# Design review: a minibinder for an LprI-like domain from Sphingomonas

Target, a lysozyme inhibitor LprI-like N-terminal domain-containing protein: MVDKAREACIMFNGLMLAAMIFAGAPAMGQDAKQAFPPSYFVCVRQAKARFSKNEVRRDAAEENCAEDAFERRELILNATYESLRDSLPLERRTRLITLQRAWSNATEDKCWDQTARDRAEPYYVILYACKLIETDQRITWLRAQTHSGRSERRP

Starting binder, 69 residues: MFLDLLDDLDDFSDEEIFQLAREAREEFRSSERYREYRDTSFFNVREFKREFLEFARRFLEEERRRRRR

Co-folded model of the target and the binder:
């Protein structure tokens, strides 16, 4: 009975989150390519044309397209992070550095694990789509810390 | 990252480089060097690519020596 009550509470919260995911949030594994910018698809088309007769080099070039898309987004992430970090007093700066390192490590682990669970696309598509999504969310979070100052605001 | 490695290592066939590069990446991701990089660096794919390429070249060179013996 106690174990069932605890399960019901956990399942209730999980069911609400699962229902929200099914009802509204796009699943990352459903269309990983949605995470990529238009330049990625141009790069992929060029890679297919350039290496039409060499599958190994074609695959490597397409992976490079995904890496380049992520590298460009990472530049924005790092600039956003550095701007916030440099604006903070020592205690809050130290906390942000710790949080960002933890986020980065968790994101790396999450996104590599995703490649083992989702085989709808080549692994590098799954990997970098995951990283792009996580990076965009982190940029949004960092910008909110920069602008809001975390002051309470009435809607 | 793999494309950069293929262009830099012409002692192996493309297929050999691709297979060995996957092995090198798994070894690198398990290495103390990679953990140290993650602990001291934030999301920097350019720096990661440089570190991986250096590791992968040593990995492939060791494989070449092993095959010659």

The site was mostly helical. The binder's first two helices met target Val56, Arg57 and Ala60, with the second reaching Trp112 and Tyr123. Its third helix lay by target Asn105 and Asp109, and the following loop and fourth helix by Phe70, Glu71 and Glu74.

All structures and binding effects here are model predictions, not experimental findings. Each candidate was built on the incumbent, the best design so far, and compared with it.

## 1. D7S + D14Q + F43I + R46I

Binder Asp7 and Asp14 formed salt bridges with target Arg57, as binder Arg46 did with target Glu71. Binder Phe43 lay against target Phe70, Leu77 and Trp103.

These changes seemed to hurt predicted binding badly, and the starting design stayed. No reliable pose emerged, plausibly because so much charge pairing was removed at once.

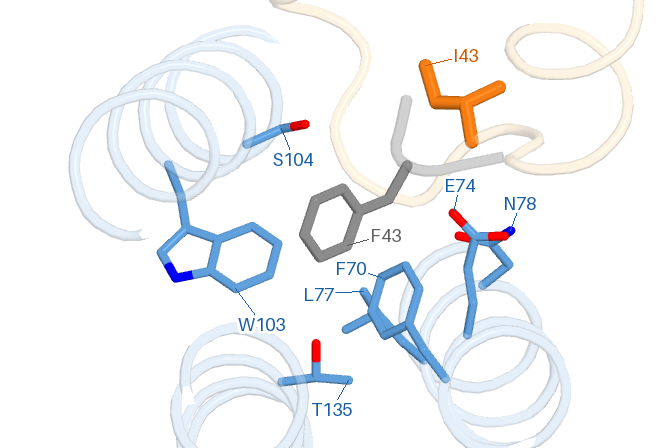
F43I overlaid on the earlier pose near target Phe70, Leu77 and Trp103, with the old side chain gray, the new one orange and target residues blue. Throughout, dashed lines are the polar contacts of just the one model drawn; only those that persist from model to model count as bonds in the text.

## 2. M1Q + E15L + F42Y + V45K

Binder Met1 touched target Glu67, and binder Glu15 touched target Val56. Binder Phe42 rested on target Tyr81, and binder Val45 on target Phe70.

There was reason to expect much weaker binding, so the candidate was dropped. It could not be placed confidently. Burying a lysine beside target Phe70 may have been costly, though no change was isolated.

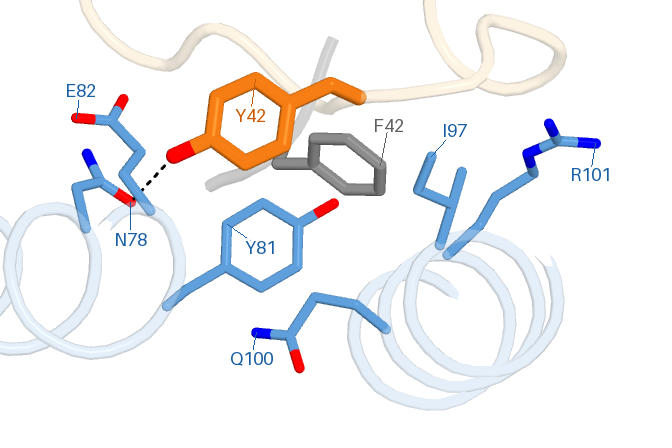
F42Y beside target Tyr81, Gln100 and Arg101.

## 3. L3E + N44Q

Binder Leu3, in the first helix, packed against target Ala60 and Ala61. The backbone of binder loop residue Asn44 hydrogen-bonded to target Glu74.

In predicted binding, the pair was an improvement and became the incumbent. Binder Glu3 kept both alanine contacts, while Gln44 only grazed target Glu74 and Asn78. An acid may suit position 3 because target Arg50 is nearby, although no salt bridge appeared in this model.

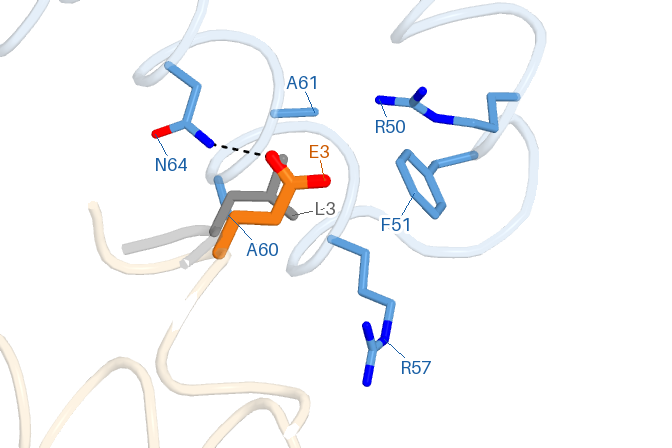
L3E near target Arg50, Ala60 and Ala61.

## 4. E3L + R46A

Binder Glu3 sat on target Ala60 and Ala61, while binder Arg46 now only brushed target Glu71 and Glu74.

Computed affinity moved downward, and the incumbent held. Binder Leu3 packed much as the glutamate had, Ala46 made no lasting contact, and Phe43 left target Phe70. Both changes removed a charge near an opposite one on the target, which may explain the decline.

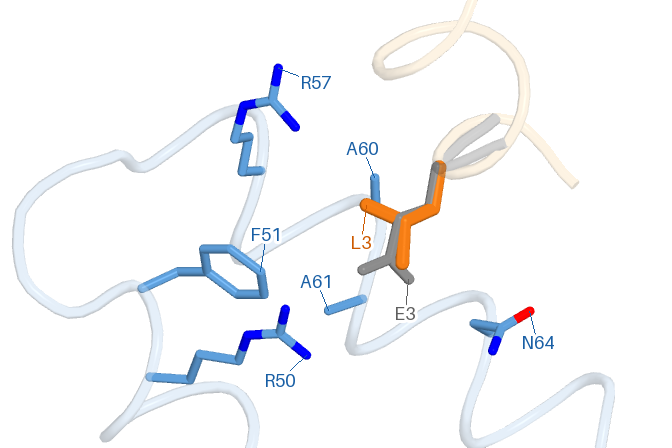
E3L near target Arg50, Ala60 and Ala61.

## 5. D14R + R25W + D39E

In the binder's second helix, Asp14 engaged target Asn54, Val56 and Arg57, and Arg25 lay on target Trp112 and Tyr123. Binder Asp39 skimmed target Arg101.

The set sharply weakened predicted affinity and was discarded. The binder shifted: its Arg14 paired with target Glu55 and Asp59, its Trp25 met target Glu108 and Trp112, and its Glu39 remained peripheral. Reversing the charge beside target Arg57 probably helped displace it.

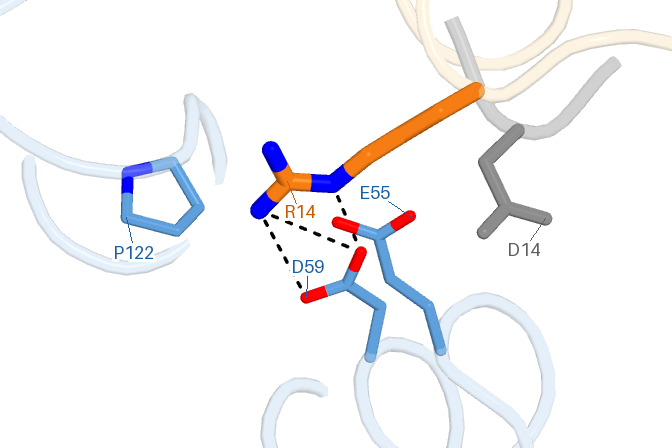
D14R near target Glu55 and Asp59, with the old binder overlaid on the new pose.

## 6. D14S + R38A

Binder Asp14 paired with target Arg57. Binder Arg38, in the third helix, hydrogen-bonded to target Asn105 and formed a salt bridge with Asp109.

Shortening both seemed very harmful to modelled binding, and the incumbent remained. No dependable pose was found. Serine and alanine lack the charges for those bridges, so two separate anchors were probably lost.

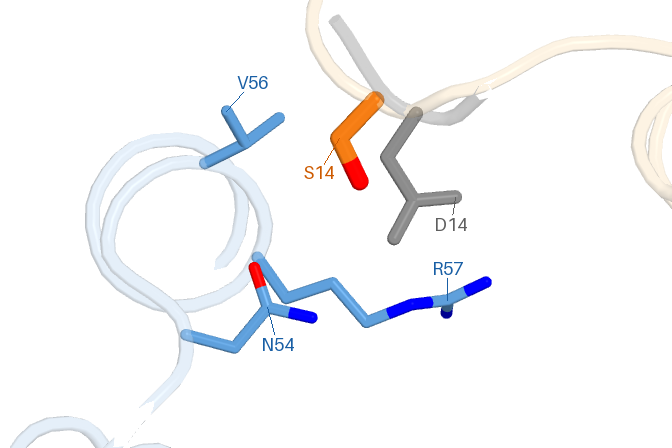
D14S overlaid on the earlier pose near target Asn54, Val56 and Arg57.

## 7. L6Y + D7N + E15D + F18H

Binder Leu6 and Asp7 contacted target Arg57, while binder Glu15 and Phe18 flanked target Val56.

Binding was expected to be weaker, so none was kept. Binder Tyr6 and His18 both touched target Val56, but binder Asp15 scarcely reached it. Binder Asn7 offered target Arg57 only a hydrogen bond. Losing that charge pair and making the valine's surroundings more polar could both have contributed.

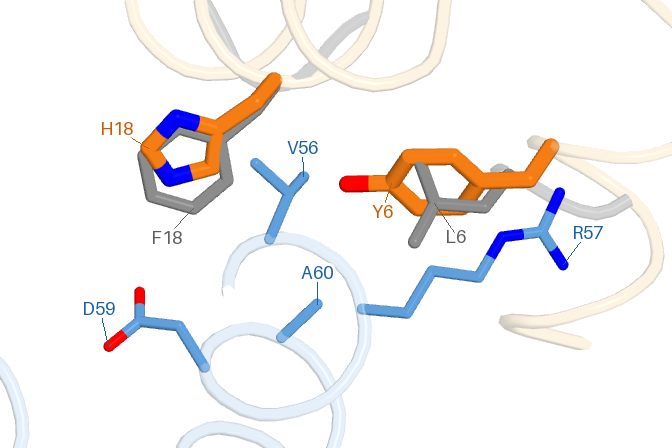
L6Y and F18H around target Val56 and Arg57, with the old binder overlaid on the new pose.

## 8. R25L + E26D + D39E + S41G

Binder Arg25 packed on target Trp112 and Tyr123, hydrogen-bonding to the latter. Binder Glu26 had no stable contact, and binder Asp39 and Ser41 grazed target Arg101.

For predicted binding, this was a step forward, and it became the incumbent. Binder Leu25 kept both aromatic contacts, while the other three positions stayed marginal. Binder Arg22 also reached target Tyr123, and binder Phe18 reached target Asp59. Leucine may cover the rings without the cost of burying a charge, but it was not tried alone.

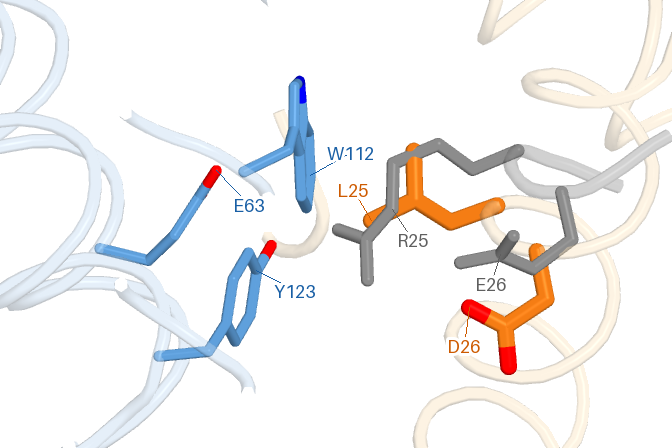
R25L and E26D near target Glu63, Trp112 and Tyr123.

## 9. D14N + F43Y

Binder Asp14 still bridged to target Arg57. Binder Phe43 touched target Phe70 and Glu108, and its backbone bonded to target Ser104.

Modelled affinity fell, and the pair was set aside. In a shifted pose, binder Asn14 touched only target Val56, and binder Tyr43 lay against target Phe70 and Lys131. Asparagine resembles aspartate in size, suggesting that charge mattered at position 14, though the tyrosine may share the blame.

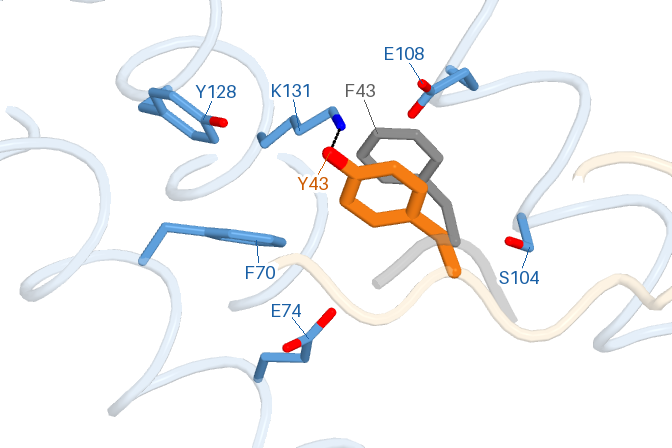
F43Y near target Phe70 and Lys131, with the old binder overlaid on the new pose.

## 10. R29L + K49L

Binder Arg29 rested on target Trp112, and binder Lys49, in the fourth helix, formed a salt bridge with target Glu67.

The two leucines greatly weakened predicted affinity and were not retained. The pose was uncertain. Leucine can neither pair with glutamate nor offer an aromatic ring a positive charge, and either loss could have mattered.

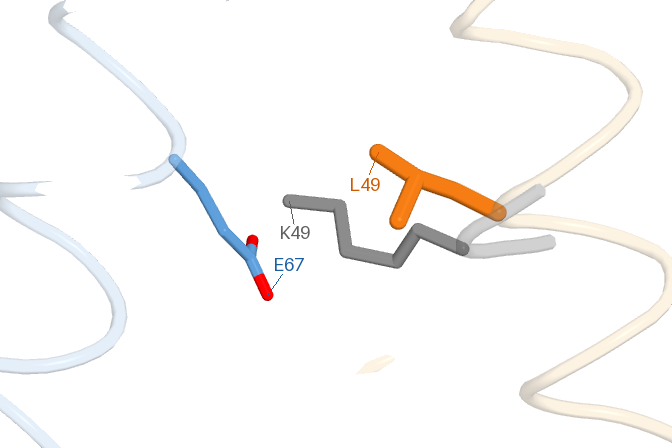
K49L overlaid on the earlier pose beside target Glu67.

## 11. E3R + D14N + R29K + E39K

Binder Glu3 now paired with target Arg50, and binder Asp14 with target Arg57. Binder Arg29 lay on target Trp112, and binder Glu39 skimmed target Arg101.

The changes appeared to damage predicted binding severely, leaving the incumbent in place. No trustworthy pose resulted. Three acids near target arginines had become neutral or positive, probably trading attraction for some repulsion.

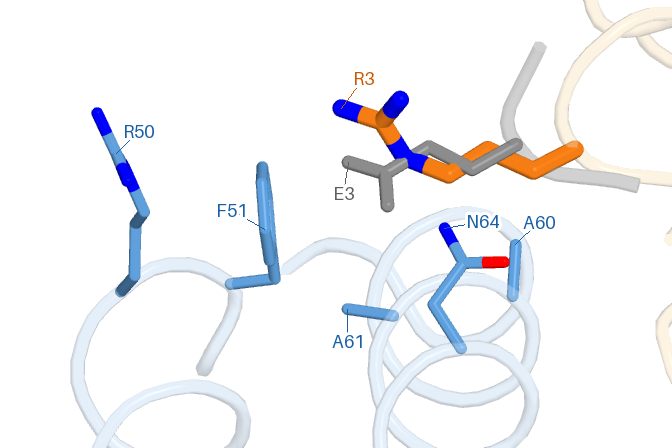
E3R near target Arg50, Ala60 and Asn64.

## 12. M1K + E15V + R22M + K49H

Binder Met1 made backbone hydrogen bonds to target Glu63, Asn64 and Glu67. Binder Glu15, Arg22 and Lys49 met target Val56, Tyr123 and Glu67, respectively.

Far weaker binding was expected, and the candidate was dropped. Binder Lys1 bridged to target Glu67 but lost the backbone bonds, while binder His49 touched that glutamate without a bridge. Binder Val15 and Met22 hardly reached their partners. One new charge pair apparently could not offset these losses.

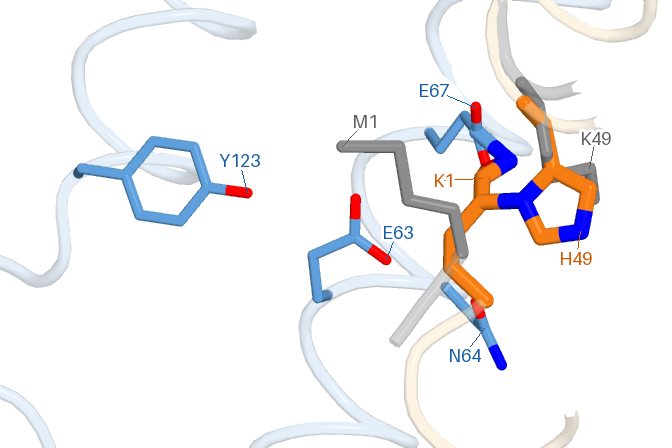
M1K and K49H near target Glu63, Asn64 and Glu67.

## 13. M1Y + E3N + D14I

Binder Met1 was held by target Glu63, Asn64 and Glu67, while binder Glu3 and Asp14 paired with target Arg50 and Arg57.

In predicted binding, this was a large step backward, and the incumbent stood. Binder Tyr1 reached target Trp112, Tyr123 and Tyr128, but both arginine pairings disappeared. Binder Leu6 and Asp7 also released target Arg57. The new aromatic contacts probably did not repay losing that basic patch.

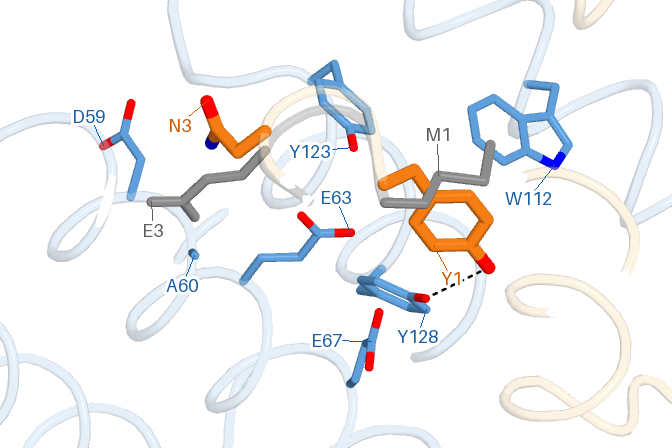
M1Y and E3N near target Ala60, Trp112 and Tyr123, with the old binder overlaid on the new pose.

## 14. D4E + F43L + K49R

Binder Asp4 had no persistent contact. Binder Phe43 touched target Phe70, Ser104 and Glu108, and binder Lys49 paired with target Glu67.

Computed affinity moved upward, making this the incumbent. Binder Arg49 bridged both target Glu67 and Glu71. Binder Leu43 rested on target Ser104, and binder Glu4 grazed target Asn64. Arginine's broad charged group plausibly suited the adjacent acids, though the gain belonged to the whole set.

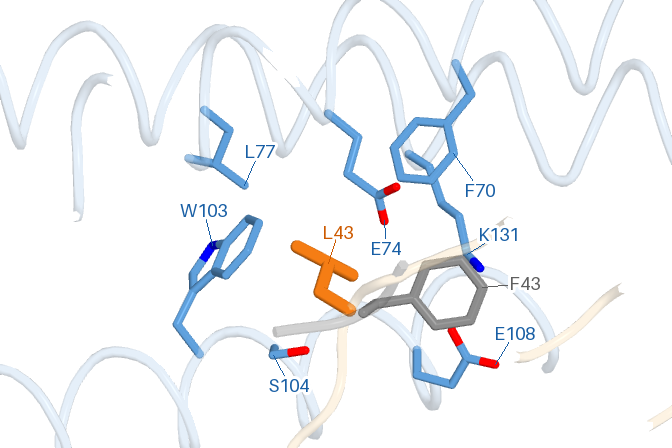
F43L near target Phe70, Ser104 and Glu108.

## 15. S30G + V45Q + E62R

Binder Val45 nestled among target Glu67, Phe70, Glu71, Glu74 and Tyr128. Binder Ser30 and Glu62 had no steady partners.

The changes left predicted affinity about as it was, so the incumbent stayed. Binder Gln45 kept most of the packing and added hydrogen bonds to target Glu67 and Tyr128; the other two still made no steady contact. The bonds may only have repaid the cost of burying an amide.

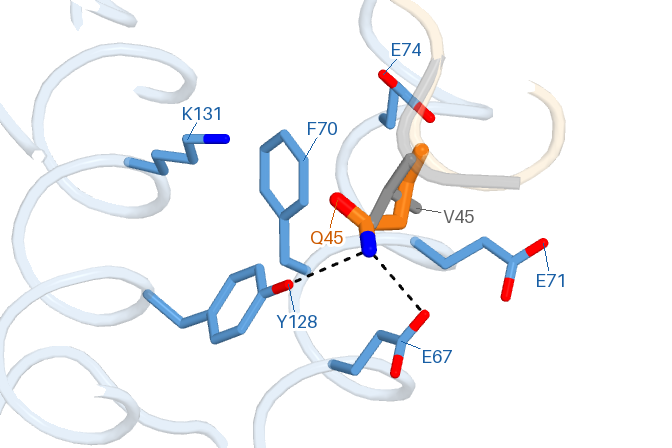
V45Q among target Glu67, Phe70 and Tyr128.

## 16. L6T + R38S + L43H + R46K

Binder Leu6 packed on target Val56 and Arg57, and binder Arg38 held target Asn105 and Asp109. Binder Leu43 touched target Ser104, and binder Arg46 paired with target Glu71.

This set seemed to hurt modelled binding greatly and was not adopted. Binder Thr6, Ser38 and Lys46 retained only glancing contacts, and binder Asp7 lost target Arg57. Binder His43 hydrogen-bonded to target Ser104 and Asn105, apparently too little to replace the lost salt bridges.

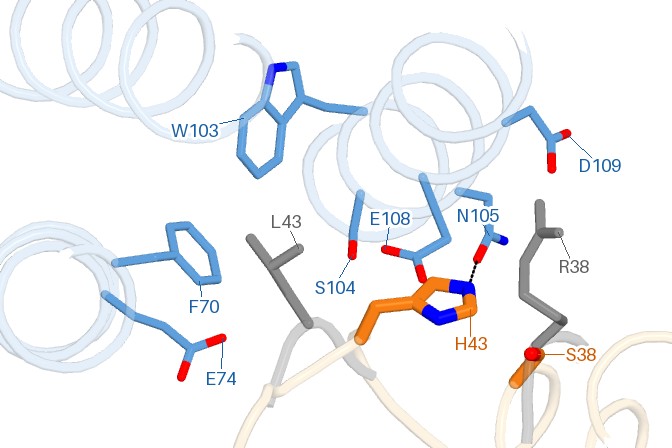
L43H and R38S near target Ser104, Asn105 and Asp109.

## The resulting design

Candidate 14 was the best overall, carrying L3E + D4E + R25L + E26D + D39E + S41G + F43L + N44Q + K49R. It was predicted to bind far better than the starting design, with a confidently modelled interface.

Final sequence: MFEELLDDLDDFSDEEIFQLAREALDEFRSSERYREYRETGFLQVREFRREFLEFARRFLEEERRRRRR

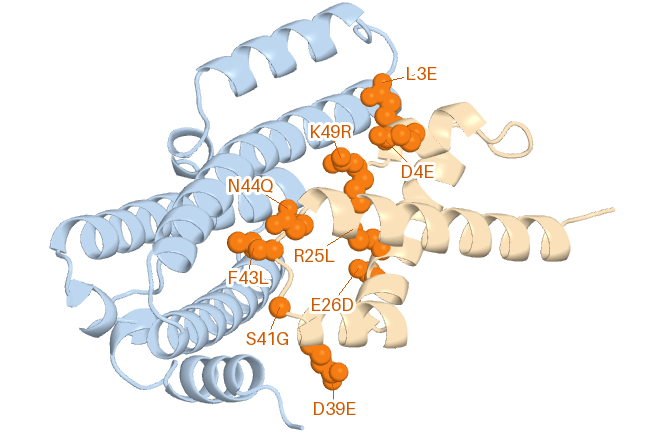
The final complex, with the target pale blue, the binder pale orange and side chains differing from the start as orange spheres.

## What this target wants

Because changes always came in groups, preferences at single positions are inferences. The predictions favored matched charges: binder Glu3 facing target Arg50, binder Asp7 and Asp14 facing target Arg57, and binder Arg38 facing target Asp109. Binder Arg46 and Arg49 suited the acidic patch at target Glu67 and Glu71.

They also favored nonpolar cover, with binder Leu6 and Phe18 on target Val56, binder Leu25 on target Tyr123, and binder Val45 on target Phe70, where glutamine was tolerated. Binder Arg29 stayed against target Trp112, and the backbone of binder Met1 bonded to target Glu63, Asn64 and Glu67. Binder position 43 did not need an aromatic ring.

The predictions argued against neutralizing or reversing the paired charges, and against shortening binder Arg38. Every candidate that replaced binder Asp14 fared worse, and new contacts elsewhere did not rescue designs that loosened the hold on target Arg57.